The target was a bacterial stress responsive alpha-beta barrel domain protein.

Target sequence: MTGAGRTEEKLMLKHIVFIKFKKDATEAEIADMEKGLRALPSIIPEIKGFEFGRDVVRAERSYDFALVAAFADLDAMKRYQVHPSHVEVVGKVKKVAEGLLAVDFTY

Starting nanobody, numbered sequentially along the chain: QLQLVESGGGLVQAGGSLRLSCTASGSAIYMGWFRQGPGKEREFVASIEVEDGTKYYVDSVKGRFTISRDNAKNTLYLQMNSLKSEDTAVYYCAAISEIGNSMRKHWGKGTRVTVSS

In silico complex, binder last:
Amino acid sequence: MTGAGRTEEKLMLKHIVFIKFKKDATEAEIADMEKGLRALPSIIPEIKGFEFGRDVVRAERSYDFALVAAFADLDAMKRYQVHPSHVEVVGKVKKVAEGLLAVDFTY
Amino acid sequence: QLQLVESGGGLVQAGGSLRLSCTASGSAIYMGWFRQGPGKEREFVASIEVEDGTKYYVDSVKGRFTISRDNAKNTLYLQMNSLKSEDTAVYYCAAISEIGNSMRKHWGKGTRVTVSS
């Protein structure tokens, strides 16, 4: 049975981050960042999808690491960004990142 | 599809205790509890890393709530002691599954906890 009217359809939001690591970043520091990221979906309710990994191509144009996350909308992503657990992980990212790029789009 | 079935909610007086349970149909790397009070957004309560048992709590429940897991029964528990009226909420079990490097969140239907003064 389907209802005659649907509520407004809402697009989701995709948040993509590329990280270039500092040359002197250690494996222990990068692993610490990864452990912090891995815990976030279990703590932050706004996260709908979450995946990340290190680049395996290692071409001249390659960054080192990417995160792909999904949120219900921009407001949800903003709450994620200011969440204390995310802020803590940002500190770990800053220890290892010399460059960071982001793209946010609806889908 | 990972399925989560909660139980153990109910009406309890302030200062009382309840134990919530959540049985999962499959593997997870994290399991946890969230809650949504009247007119509020869903908030984190507690989670546990399945492999090593590391536990996380929101500050407001530390010392009062204990998360635990029975590996053999694939069942998550939340022991809630010293309950307060502000703990009134629908409590949702959550699990994080991982396929490759992709993590997906799964929710139960929720169990209601009402704390009366």
């Amino acid at each position: 049975m389907t209802g005659a009217g649907r509520t407004e359809e809402k697009l989701m939001l995709k948040h993509i981050v590329f990280i270039k690591f500092k040359k002197d970043a250690t494996e222990a520091e990068i692993a610490d960042m990864e452990k912090g990221l891995r815990a976030l979906p279990s703590i932050i309710p706004e996260i709908k999808g979450f995946e990340f990994g290190r680049d395996v191509v290692r071409a001249e144009r390659s960054y080192d690491f990417a995160l792909v996350a999904a949120f219900a909308d921009l407001d949800a992503m903003k709450r994620y960004q200011v969440h204390p657990s995310h802020v803590e992980v940002v500190g770990k990212v800053k220890k290892v990142a010399e460059g960071l790029l982001a793209v946010d789009f609806t889908y | 599809q990972l399925q989560l079935v909660e139980s153990g909610g109910g009406l309890v007086q302030a200062g009382g205790s309840l134990r919530l349970s959540c049985t999962a149909s499959g593997s997870a790397i994290y399991m946890g509890w969230f809650r949504q009070g009247p007119g509020k957004e869903r908030e984190f309560v507690a989670s546990i890393e399945v492999e090593d048992g590391t536990k996380y709590y929101v500050d407001s429940v530390k010392g009062r709530f204990t998360i635990s897991r029975d590996n053999a029964k694939n069942t998550l528990y939340l022991q809630m002691n010293s309950l307060k009226s502000e703990d009134t909420a629908v409590y949702y079990c959550a699990a994080i599954s991982e396929i490759g490097n992709s993590m997906r969140k799964h929710w139960g239907k929720g169990t209601r906890v009402t704390v009366s003064s």

Every structure and outcome here was computed, and none was measured at the bench.

## Trial 1: S102->T

The binder with S102->T was predicted to match the incumbent, at this point the starting design. Serine had both hydrogen-bonded to and rested against target E51. Threonine kept only the hydrogen bond, at no evident cost, and the swap was not adopted.

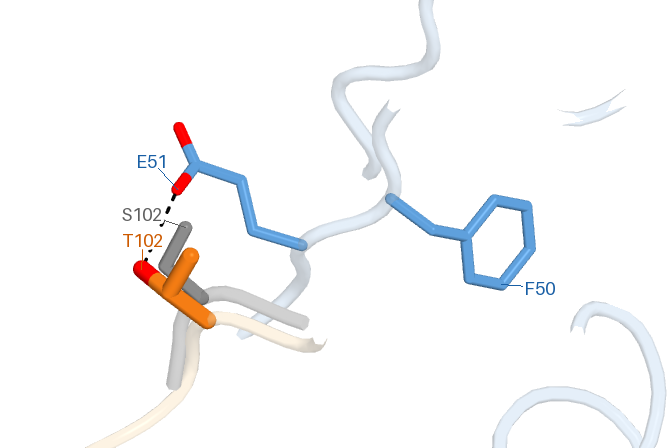
S102->T beside target F50 and E51, with the old side chain in gray, the new one in orange and target residues in blue. Only one of the repeated predictions is pictured each time, with dashes for its possible hydrogen bonds; the description keeps to bonds found in a majority of the models.

## Trial 2: K105->Y

With K105->Y, modelled target engagement fell far below the incumbent's. Lysine had lain against target P41 and hydrogen-bonded to the backbone of P41, I44 and I47. The variant could not be placed reliably, but a tyrosine hydroxyl would be a poor substitute for an ammonium group among backbone carbonyls.

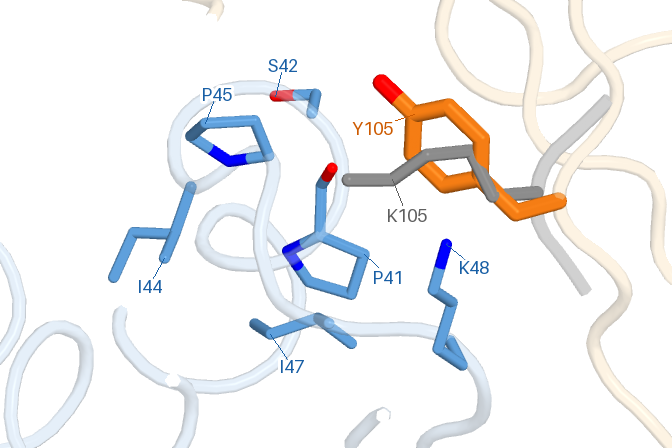
K105->Y, overlaid on the earlier design's pose, with target P41, I44, P45 and I47.

## Trial 3: E49->W

The binding prediction for E49->W was a large loss. Glutamate had only grazed target K35, and the variant had no dependable pose. Nearby negative charge may have mattered despite the slim contact, or the indole may have been too large.

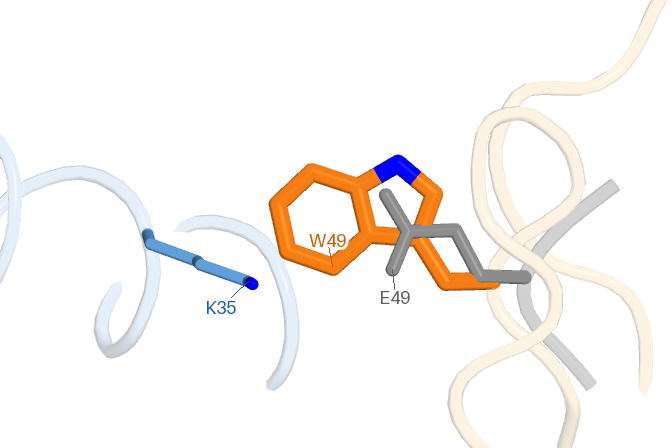
E49->W beside target K35.

## Trial 4: I96->V

The I96->V binder was expected to bind about as well as the incumbent. Valine covered target P41 and S42 just as isoleucine had, so the extra carbon seemed dispensable. Isoleucine stayed.

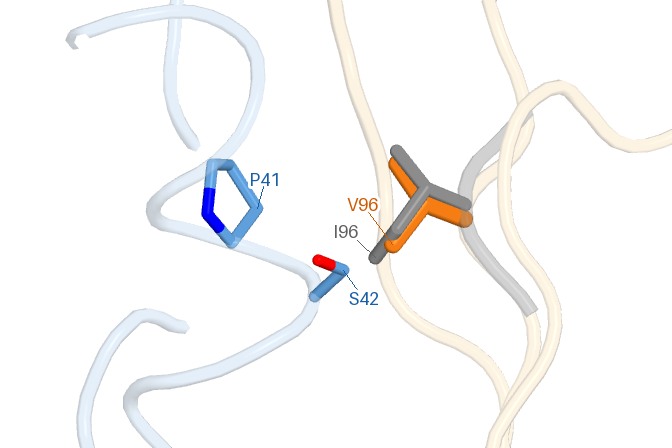
I96->V with target P41 and S42.

## Trial 5: I29->W

Swapping I29->W reduced predicted engagement. Isoleucine had made only glancing contact with target R38, and the variant's placement was uncertain, so the contacts did not explain the loss.

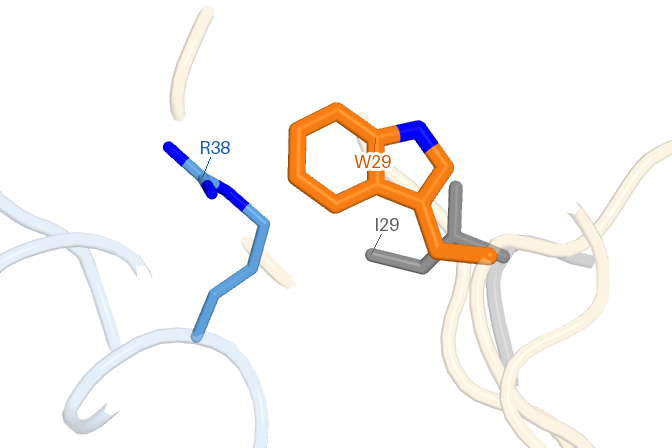
I29->W near target R38.

## Trial 6: S47->L

For S47->L, the computed result was a loss in binding. Serine had hydrogen-bonded to target S42. No trustworthy pose emerged, but leucine removed the hydroxyl and added bulk at what was probably a close approach to the target helix.

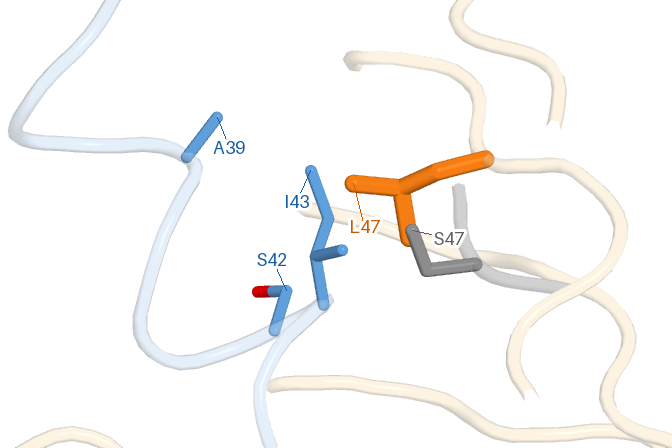
S47->L with target A39, S42 and I43.

## Trial 7: Y30->E

The binder with Y30->E was predicted to underperform the incumbent badly. The tyrosine had lain across target R38, A39 and S42, whereas the variant found no convincing placement. Glutamate might seem a natural partner for R38, but its charge apparently could not replace that packing surface.

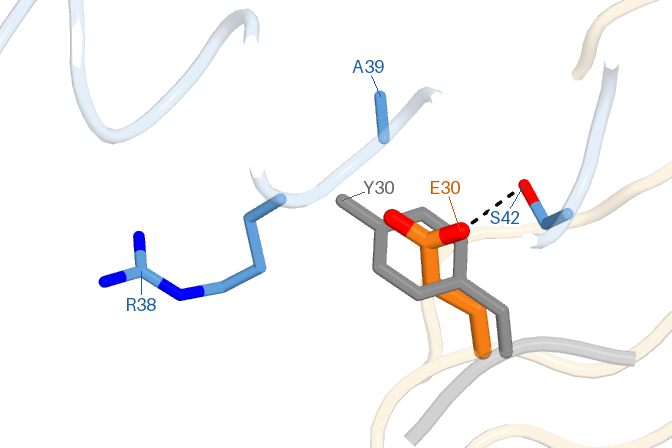
Y30->E with target R38, A39 and S42.

## Trial 8: S102->M

After S102->M, modelled engagement was comparable to the incumbent's. Methionine leaned on target E51 without serine's hydrogen bond. Taken with the threonine result, this suggested that neither kind of contact was essential on its own. Serine was retained.

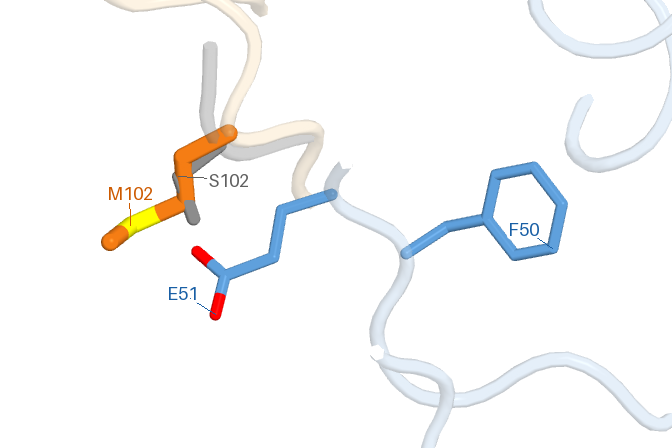
S102->M beside target F50 and E51.

## Trial 9: K105->F

The prediction for K105->F was a large loss in binding. Phenylalanine's ring could donate none of lysine's hydrogen bonds to the target backbone at P41, I44 and I47, and the pose was unresolved. An aromatic ring fared poorly here with or without a hydroxyl.

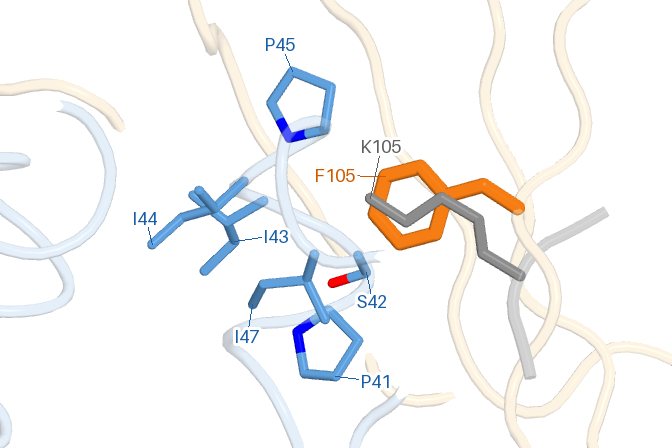
K105->F with target P41 through P45 and I47.

## Trial 10: K105->M

The K105->M binder was expected to bind far more weakly than the incumbent. Again there was no reliable pose. Methionine roughly preserves lysine's slender, flexible shape, so the loss of the charged donor to the target backbone became a likelier explanation than ring bulk alone.

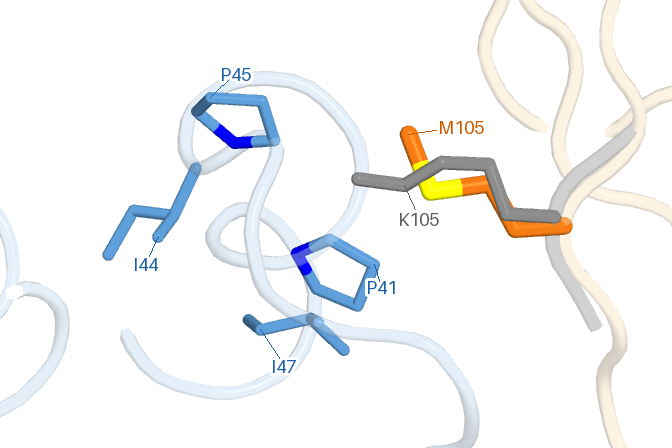
K105->M, overlaid on the earlier design's pose, with target P41, I44, P45 and I47.

## Trial 11: E49->D

With E49->D, predicted engagement improved greatly, and this design became the incumbent. Where glutamate had merely brushed target K35, aspartate formed a salt bridge with it, and binder Y56 gained packing against target A39. The charge was unchanged, so the shorter side chain presumably held its carboxylate in a better place and perhaps let the helix sit closer. That would also fit the poor showing of tryptophan here.

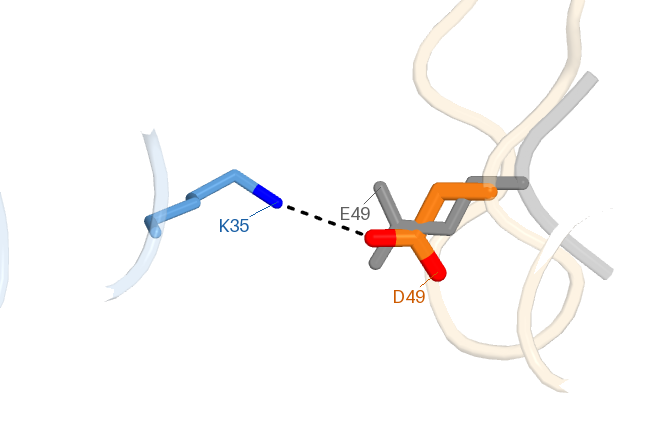
E49->D beside target K35.

## Trial 12: E98->W

The computed binding outcome for E98->W was a loss against the new incumbent. Tryptophan traded a salt bridge with target R38 for packing against R38, P41, F50 and F52. Its neighbours paid for this: binder M103 gained target G49 but lost R38 and F52, and binder K105 lost its hydrogen bond to the target I44 backbone. The indole seemed to compete for a surface that methionine already covered.

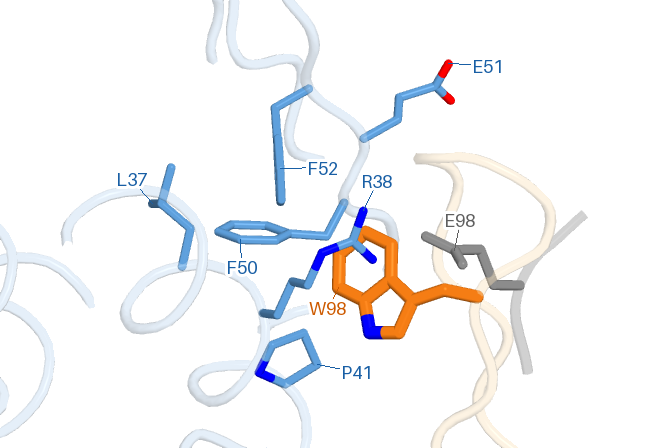
E98->W with target R38, P41, F50 and F52.

## Trial 13: Y30->V

The binder with Y30->V was predicted to fall short of the incumbent. Valine reached target S42 but no longer R38 or A39. Target R38 changed partners, losing its salt bridge with binder E98 while gaining one with D49 and a hydrogen bond to the I29 backbone. Binder S47 also lost packing against target S42. The new polar contacts apparently did not compensate for so short a side chain.

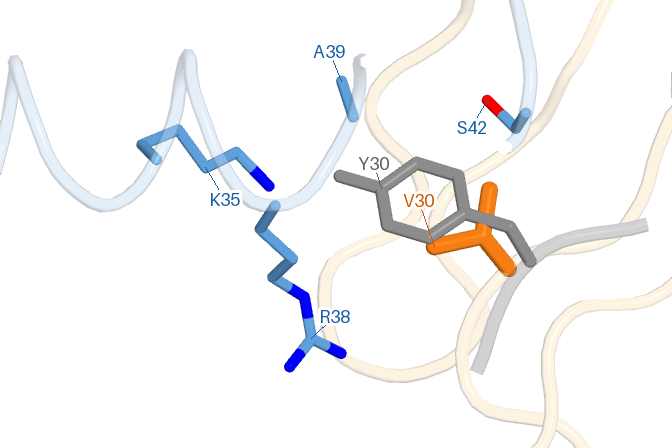
Y30->V with target K35, R38, A39 and S42.

## Trial 14: I96->H

Swapping I96->H sharply reduced modelled engagement. Locally it looked harmless, since histidine kept the packing against target P41 and S42 and added a hydrogen bond to the P41 backbone. However, binder M103 lost both its packing and its main-chain hydrogen bond with target F50, and binder S47 lost packing against S42. The polar ring probably disturbed the fit against the target strand.

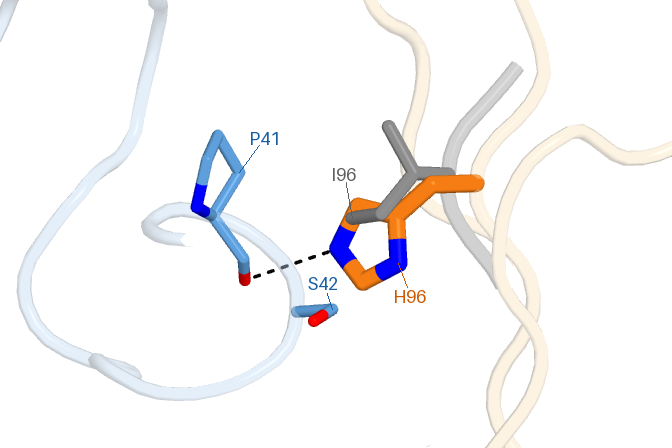
I96->H with target P41 and S42.

## Trial 15: Y30->L

The binding prediction for Y30->L was a gain, and the swap joined D49 in the incumbent. Leucine let go of target A39 but stayed against R38 and S42. Target R38 again switched its salt bridge from binder E98 to D49, and binder T54 gained a hydrogen bond to target K35. Valine had produced the same switch, so leucine's advantage more likely lay in its reach to R38, perhaps helped by the T54 bond.

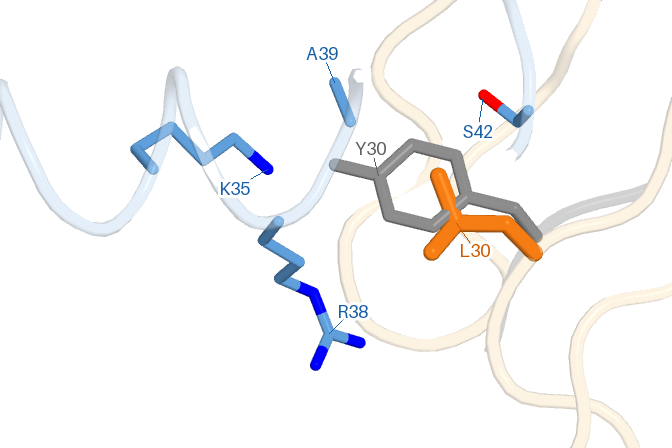
Y30->L with target K35, R38, A39 and S42.

## Trial 16: K105->R

The binder with K105->R was predicted to outbind the incumbent and replaced it. Arginine kept the hydrogen bonds to the target backbone at P41, I44 and I47, added another at P45, and moved its packing from P41 to P45. Elsewhere, binder L30 picked up target A39, while binder S47 lost packing against S42. The broad guanidinium group likely served the loop's carbonyls well enough to outweigh the like charge of nearby target K48.

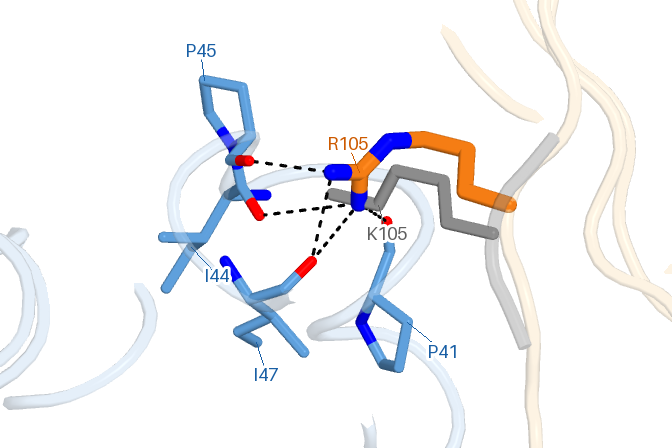
K105->R with target P41, I44, P45 and I47.

## Trial 17: M103->F

With M103->F, computed engagement dropped below the incumbent's. Phenylalanine preserved the main-chain hydrogen bond with target F50 and the packing against R38, F50 and F52, but lost touch with P41. Flexible methionine may have followed this surface between helix and strand better than a rigid ring could.

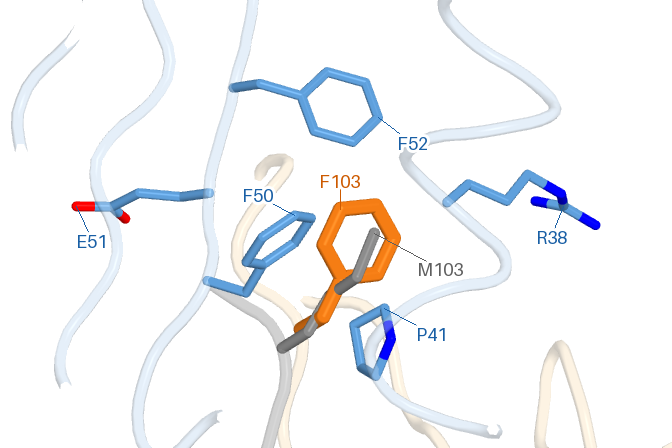
M103->F with target R38, P41, F50 and F52.

## Trial 18: S47->T

For S47->T, the predicted result was a loss in binding. Threonine kept the hydrogen bond to target S42 and added packing against it, so the contacts alone did not account for the drop. Since leucine had also done worse, the site may have had little room beyond a serine.

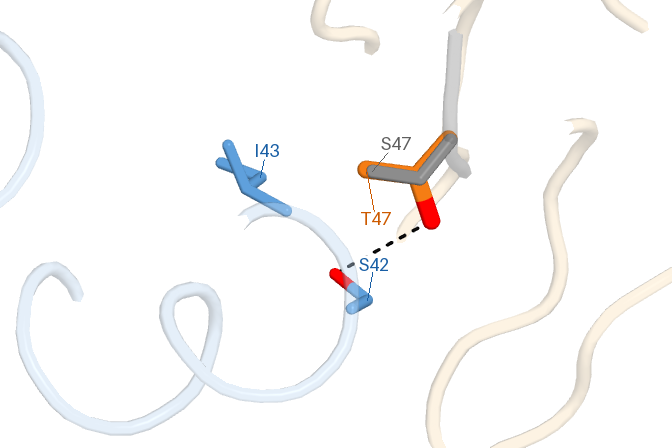
S47->T with target S42 and I43.

## The best design and what the target wants

The best design carried E49->D, Y30->L and K105->R. Its interface was modelled with confidence, and it was predicted to bind far better than the starting nanobody.

Final sequence: QLQLVESGGGLVQAGGSLRLSCTASGSAILMGWFRQGPGKEREFVASIDVEDGTKYYVDSVKGRFTISRDNAKNTLYLQMNSLKSEDTAVYYCAAISEIGNSMRRHWGKGTRVTVSS

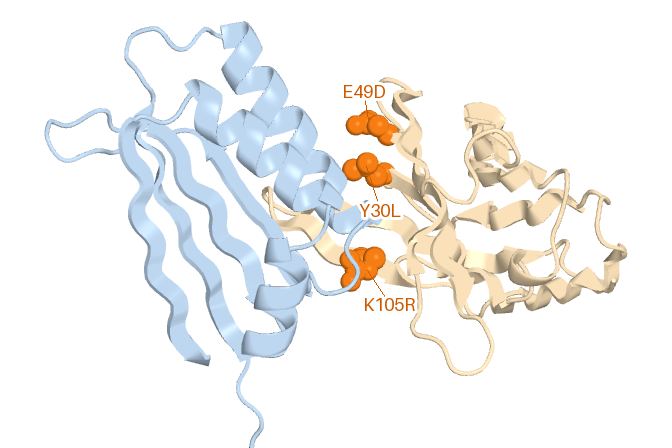
The whole final complex, with the target in pale blue, the binder in pale orange and the side chains changed from the start as orange spheres.

The predictions favored a binder that met the basic residues of the target helix with well-placed carboxylates. A short aspartate at binder position 49 bridged target K35 and R38, supported by binder D52 and T54 at K35 and binder E51 at R38. Along the helix, they favored moderate aliphatic side chains, with leucine at binder position 30 and isoleucine or valine at 96, and a small serine at 47 bonding to target S42. Binder F34, F44 and Y56 covered the surface around target I43, though they were never varied.

At the target loop, the predictions favored a positively charged hydrogen-bond donor at binder position 105, with arginine ahead of lysine. At the strand, they favored methionine at 103, paired by its backbone with target F50, while position 102 tolerated both swaps tried. They disfavored uncharged replacements at 105, tryptophan at 29, 49 or 98, glutamate or valine at 30, histidine at 96, phenylalanine at 103 and larger side chains at 47. Added contacts did not pay when they came at the expense of M103's hold on the strand.